# Designing a Nanobody Against an Acylphosphatase

The target is an acylphosphatase from an unclassified member of the Bdellovibrionales, possibly one domain of a longer protein.

Target sequence: MQCFKFVVSGRVQGVCFRASTVRFVTKTHLNIRGYVKNVSNGDVEVLAQGDSESLDVLHGWLKKGPPLAKVLSVKVVKIDSFCNYDDFKITY

Starting nanobody (VHH, 122 residues): QVQLVESGGGLVQAGGSLRLSCAASGLTVSDALMGWFRQAPGKEREFVAAILFTGDTKYADSVKGRFTISRDNSKNTQYLQMNSLKPEDTAVYYCAASDSGRYYDSRSYDYWGQGTQVTVSS

The target site combines helical residues (S52, E53, L55, D56, H59, G60, K63 and K64) with strand residues (Q2, F4, F6 and V76). The starting nanobody has no reliably predicted way of docking. Numbering is sequential along each chain and follows no antibody scheme. Both chains can have the same residue at the same number, so watch which chain is meant.

All structures and binding changes here are computed by a model, and none is measured. Each step edits the working design, the best binder so far, and is compared with it.

## 1. L33I/L52I/S100G

We begin with an edit in each of the binder's three loops. L33 in CDR1 and L52 in CDR2 become isoleucine, and S100 in CDR3 becomes glycine. None has a known partner on the target.

The combination is predicted to destabilize the complex and is dropped. Docking remains uncertain, so we cannot tell whether the branching of isoleucine or the flexibility of glycine matters.

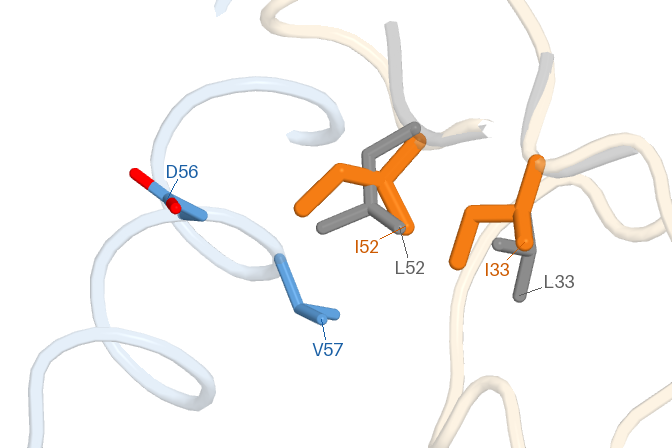
L52I and L33I near target D56 and V57, with the old binder laid onto the new pose; in close-ups, old side chains are gray, new ones orange and target residues blue. Only one of the repeated predictions is pictured each time, with dashes for its possible hydrogen bonds; the text goes by what most predictions agree on, which may be fewer bonds.

## 2. F53N

Binder F53, in CDR2, trades its aromatic ring for a small polar amide. Its contacts in the starting design are unknown.

This edit is predicted to destabilize the complex, so F53 stays. N53 has no dependable placement either. The loss of hydrophobic surface could be responsible, but no contacts are available to support that idea.

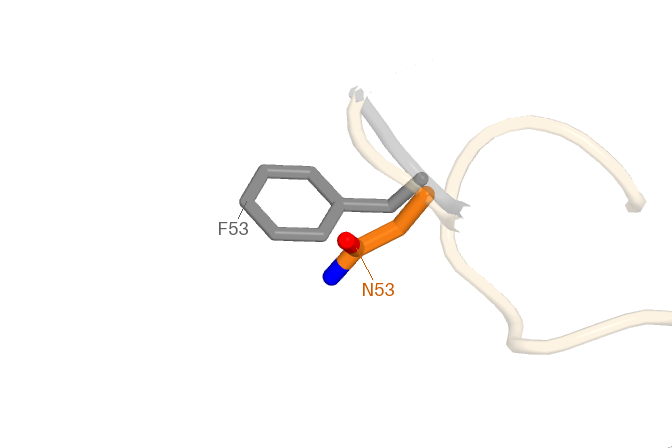
F53N, with the old binder laid onto the new pose and no target residue close enough to draw.

## 3. G101M

In CDR3, binder G101 gains a long, nonpolar side chain. The glycine has no established target contact.

The model predicts a less stable complex, and the edit is discarded. The binding mode is still unresolved. Glycine allows backbone angles that other residues disfavor, and the loop may need that freedom.

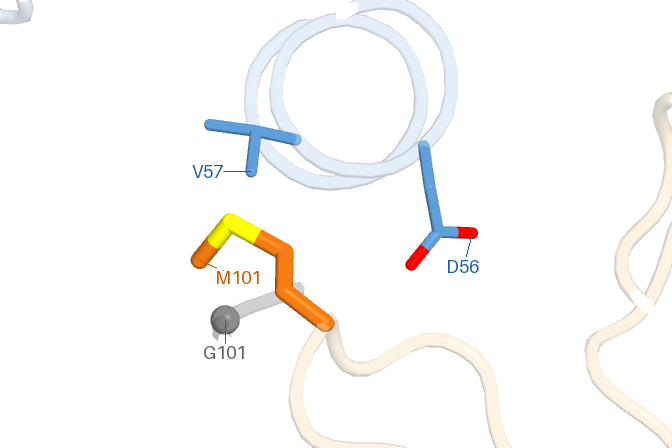
G101M with target D56 and V57.

## 4. G101R

The same glycine, still without a known partner, now becomes a positively charged arginine.

Arginine is also predicted to destabilize the complex, and G101 is retained. No trustworthy pose emerges. Since a nonpolar and a charged replacement fare alike, the difficulty may lie in adding a long side chain here at all.

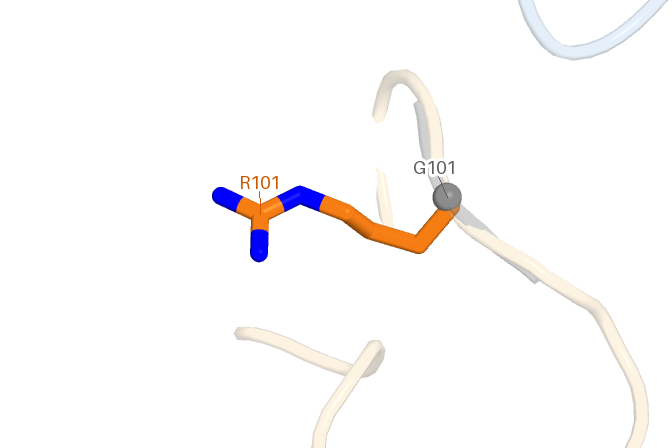
G101R, with no target residue near enough to be shown.

## 5. L52Y/D99L/S106E

Binder L52 in CDR2 becomes tyrosine, while in CDR3, D99 becomes leucine and S106 becomes glutamate. None of the old residues has defined contacts.

Together these edits are predicted to stabilize the complex greatly, and all three enter the working design.

A credible pose now appears. Binder Y52 lies against target S52, E53 and D56, binder L99 grazes target G60 and K63, and binder E106 makes no lasting contact. Tyrosine plausibly suits this polar stretch of helix because it offers a broad ring with a polar tip. This step alone, however, cannot divide the credit among the edits.

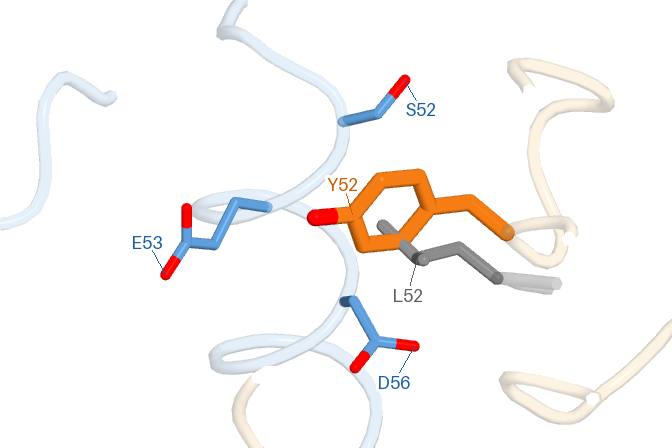
L52Y with target S52, E53 and D56.

## 6. Y52L

Binder Y52, which rests on target S52, E53 and D56, reverts to leucine. L99 and E106 remain.

The reversion is predicted to destabilize the complex severely, so the tyrosine stays. With leucine, the model can no longer place the binder with confidence. This isolates one part of step 5: the two CDR3 edits are not enough without Y52. Leucine probably cannot cover the helix as the flat ring does.

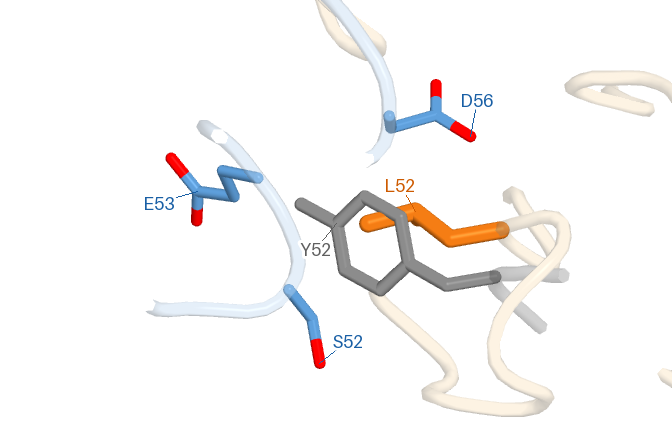
Y52L with target S52, E53 and D56.

## 7. L33F

Binder L33 in CDR1 only brushes target D56. Phenylalanine puts a larger, more rigid side chain in its place.

A large destabilization is predicted, and L33 is kept. The defined pose disappears. One possible reason is crowding around target D56, which binder Y52 also touches. A residue that contributes little contact may still have little room to grow.

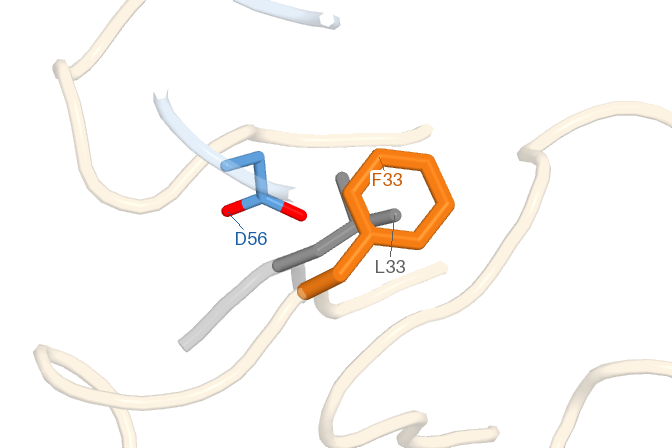
L33F with target D56.

## 8. L99D

Binder L99, in light contact with target G60 and K63, returns to its original aspartate.

Predicted stability is essentially unchanged, and the working design keeps L99. Binder D99 forms a salt bridge with target K63. Nearby, binder S100 settles against target D56, and binder G101 makes a backbone hydrogen bond to the same residue.

These contacts bring no net gain, perhaps because pairing exposed charges costs them favorable interactions with water. The result also suggests that D99L contributes little to step 5.

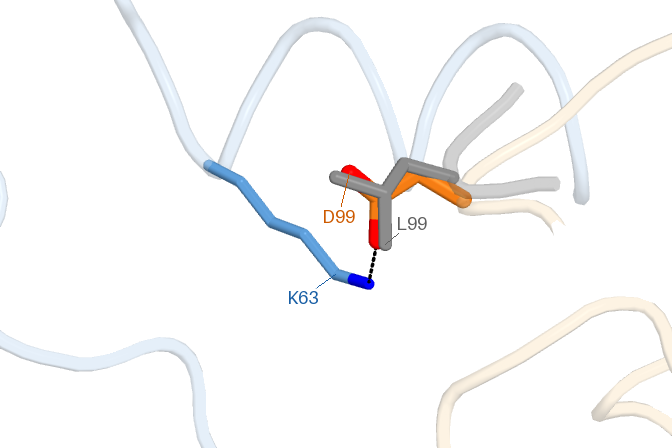
L99D with target K63.

## 9. Y52R

Arginine replaces binder Y52, the ring that sits on target S52, E53 and D56. This brings a positive charge toward two acidic residues.

The edit is predicted to destabilize the complex strongly and is rejected. No reliable docking remains. As with leucine, the likely problem is the loss of the ring's shape, for which a complementary charge apparently does not compensate.

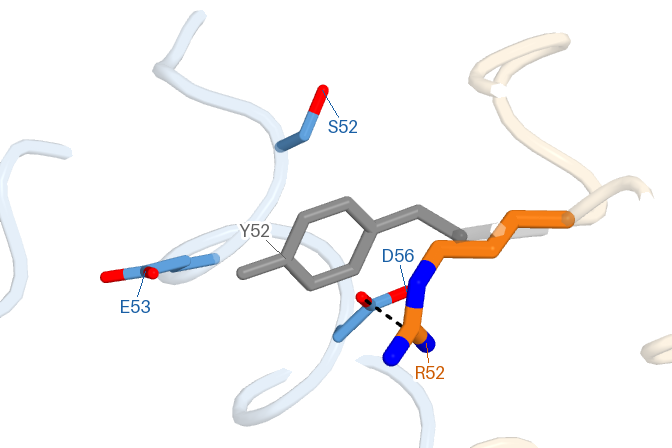
Y52R with target S52, E53 and D56.

## 10. D31T

Binder D31 in CDR1 takes part in a backbone hydrogen bond with target K63. Threonine removes its charge and adds a branch near the backbone.

The model predicts neither stabilization nor destabilization to speak of, so D31 remains. Binder T31 only skims target H59 and K63, while binder T54 gains a backbone hydrogen bond to target Q2. The changes may offset each other, or both may be minor. Either way, a negative charge at position 31 does not appear essential.

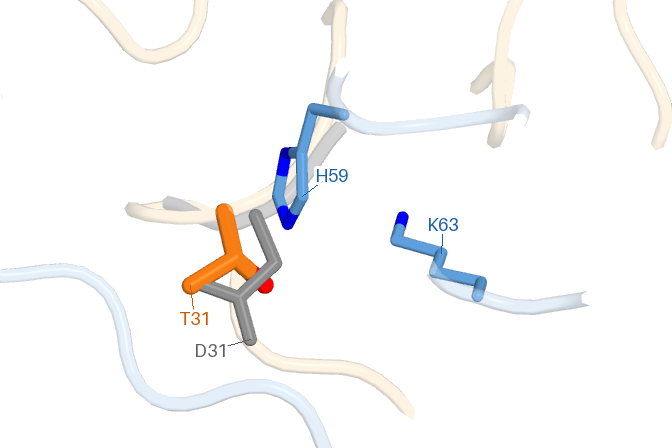
D31T with target H59 and K63.

## 11. R102P

Binder R102 in CDR3 has no persistent contact with the target. It becomes proline, whose ring restricts the backbone.

This edit is predicted to stabilize the complex, and P102 joins the working design. The proline has no persistent contact either, so contacts do not explain the gain. It may hold CDR3 closer to its bound shape, reducing the flexibility lost on binding.

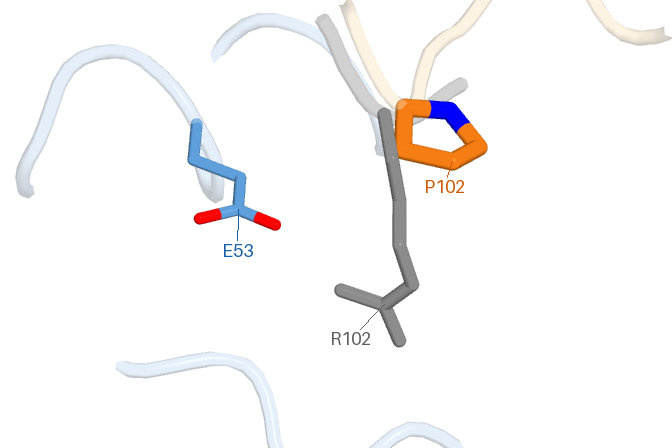
R102P with target E53.

## 12. D31L/F53Y/L99F

Three binder residues change together. D31, with its backbone hydrogen bond to target K63, becomes leucine. F53, nestled against target F4, F6, L55, D56, H59 and V76, becomes tyrosine. L99, which lightly touches target D56, G60 and K63, becomes phenylalanine.

The set is predicted to destabilize the complex greatly, and none of it is carried forward. The binder loses its well-defined placement. A hydroxyl at position 53 could be costly in such hydrophobic surroundings, but either of the other edits could also be responsible.

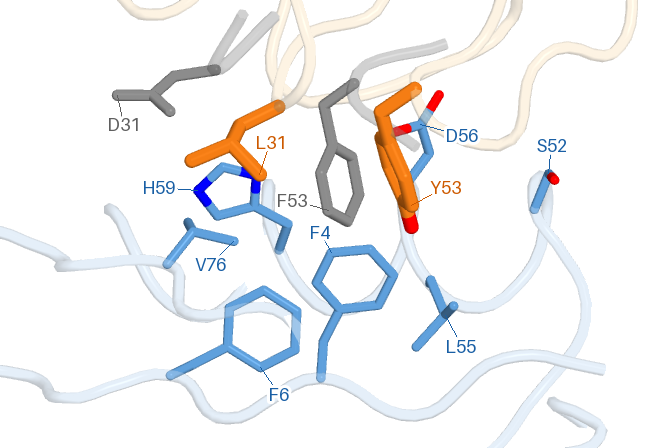
F53Y and D31L with target F4, F6, S52, L55, D56, H59 and V76.

## 13. S98A

Binder S98, near the start of CDR3, makes no steady contact with the target. Alanine removes its hydroxyl.

A more stable complex is predicted, and A98 is adopted. The alanine does not engage the target consistently, but neighboring L99 now packs against target K63. The benefit is probably indirect: a small shift in the loop may let leucine meet the nonpolar stem of the lysine side chain.

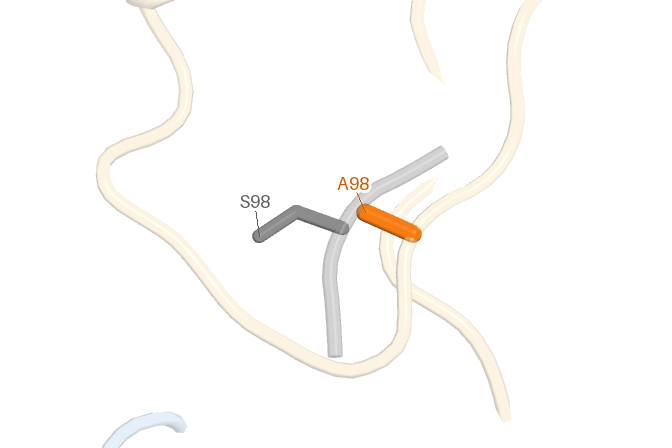
S98A, with no target residue within drawing range.

## 14. D31S/Y52V/L99I

Binder D31, linked to target K63 by a backbone hydrogen bond, becomes serine. Binder Y52, lying on target S52, E53 and D56, becomes valine. Binder L99, packed against target K63, becomes isoleucine.

Here the prediction is a sharp destabilization, so the working design stands. The variant has no convincing pose. Losing Y52 is the leading suspect, given steps 6 and 9, although the effects of S31 and I99 cannot be separated from it.

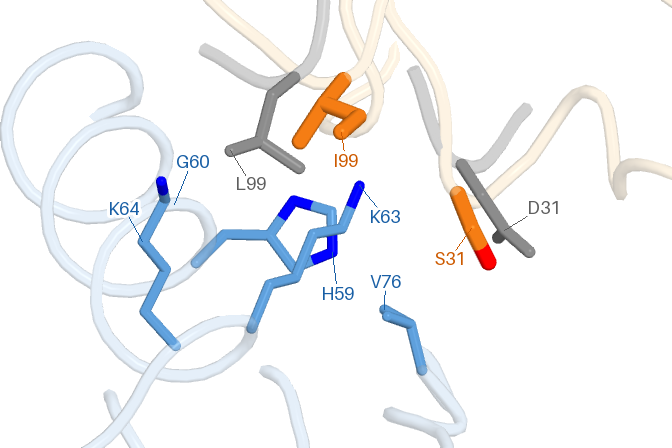
L99I and D31S with target H59, G60, K63, K64 and V76.

## 15. F53S

Binder F53 spans target F4, F6 and V76 on the strands and target L55, D56 and H59 on the helix. Serine replaces the ring with a small polar group.

On its own, this edit is predicted to destabilize the complex severely, and F53 is retained. The model no longer finds a dependable binding mode. Serine presumably leaves the hydrophobic patch between helix and strands uncovered. The result agrees with step 2, where another small polar residue is disfavored here.

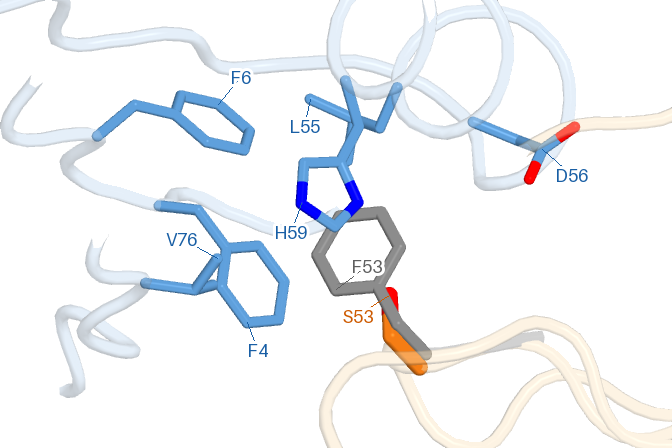
F53S, with the variant laid onto the earlier design's pose, beside target F4, F6, L55, D56, H59 and V76.

## 16. Y52S/S100A/D110H

Binder Y52, against target S52, E53 and D56, becomes serine. In CDR3, binder S100, which rests on target D56, becomes alanine, and binder D110, which has no stable contact, becomes histidine.

These edits are predicted to destabilize the complex greatly and are set aside. Docking again becomes uncertain. The missing ring at position 52 could account for this, but A100 and H110 cannot be judged individually.

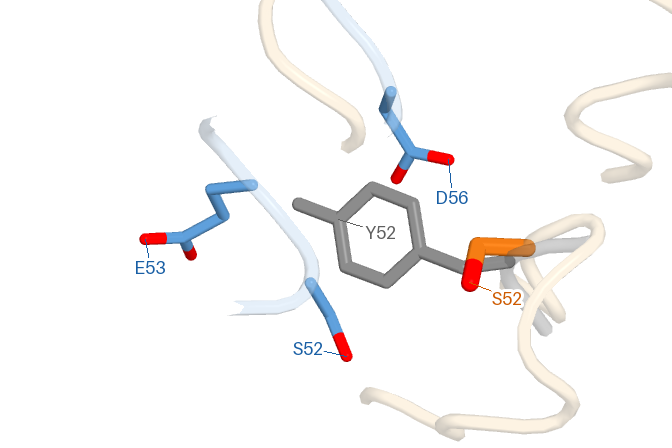
Y52S with target S52, E53 and D56.

## The resulting design

The best design comes from step 13 and carries L52Y/S98A/D99L/R102P/S106E. It is predicted to form a far more stable complex than the starting nanobody, with moderate confidence in the modelled interface.

Final sequence: QVQLVESGGGLVQAGGSLRLSCAASGLTVSDALMGWFRQAPGKEREFVAAIYFTGDTKYADSVKGRFTISRDNSKNTQYLQMNSLKPEDTAVYYCAAALSGPYYDERSYDYWGQGTQVTVSS

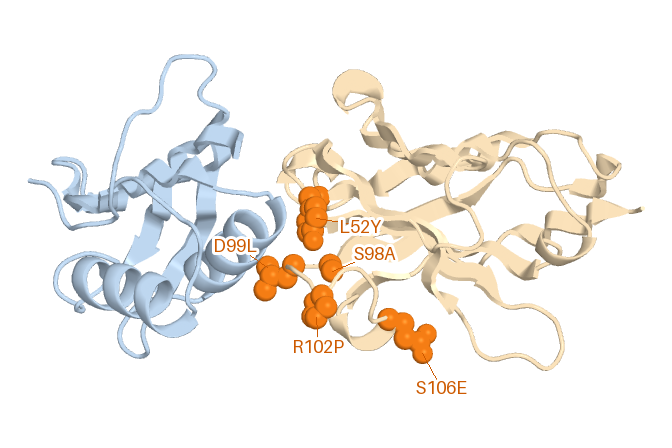
The whole final complex, with the target in pale blue, the binder in pale orange and side chains that differ from the start as orange spheres.

## What this target wants from a binder

The predictions favor two neighboring aromatic residues in CDR2. Binder Y52 covers the polar helix surface at target S52, E53 and D56, while binder F53 occupies the largely hydrophobic patch around target F4, F6, L55, H59 and V76. Small polar residues support them. Binder T54 and D56 both hydrogen bond to target S52, and T54 also packs against target F4 and L55.

In CDR3, binder S100 rests on target D56, and the backbone of G101 hydrogen bonds to it. Target K63 meets binder D31 and L99, where there is some latitude: threonine at 31 and aspartate at 99 are each about neutral when tried. The predictions also favor alanine at 98 and proline at 102, probably for their effect on loop shape. The contribution of E106 is never isolated.

The predictions argue against replacing binder Y52, even with a charge that complements the target, and against putting a small polar residue at 53. They also disfavor phenylalanine at 33 and, at least in the starting design, long side chains at 101.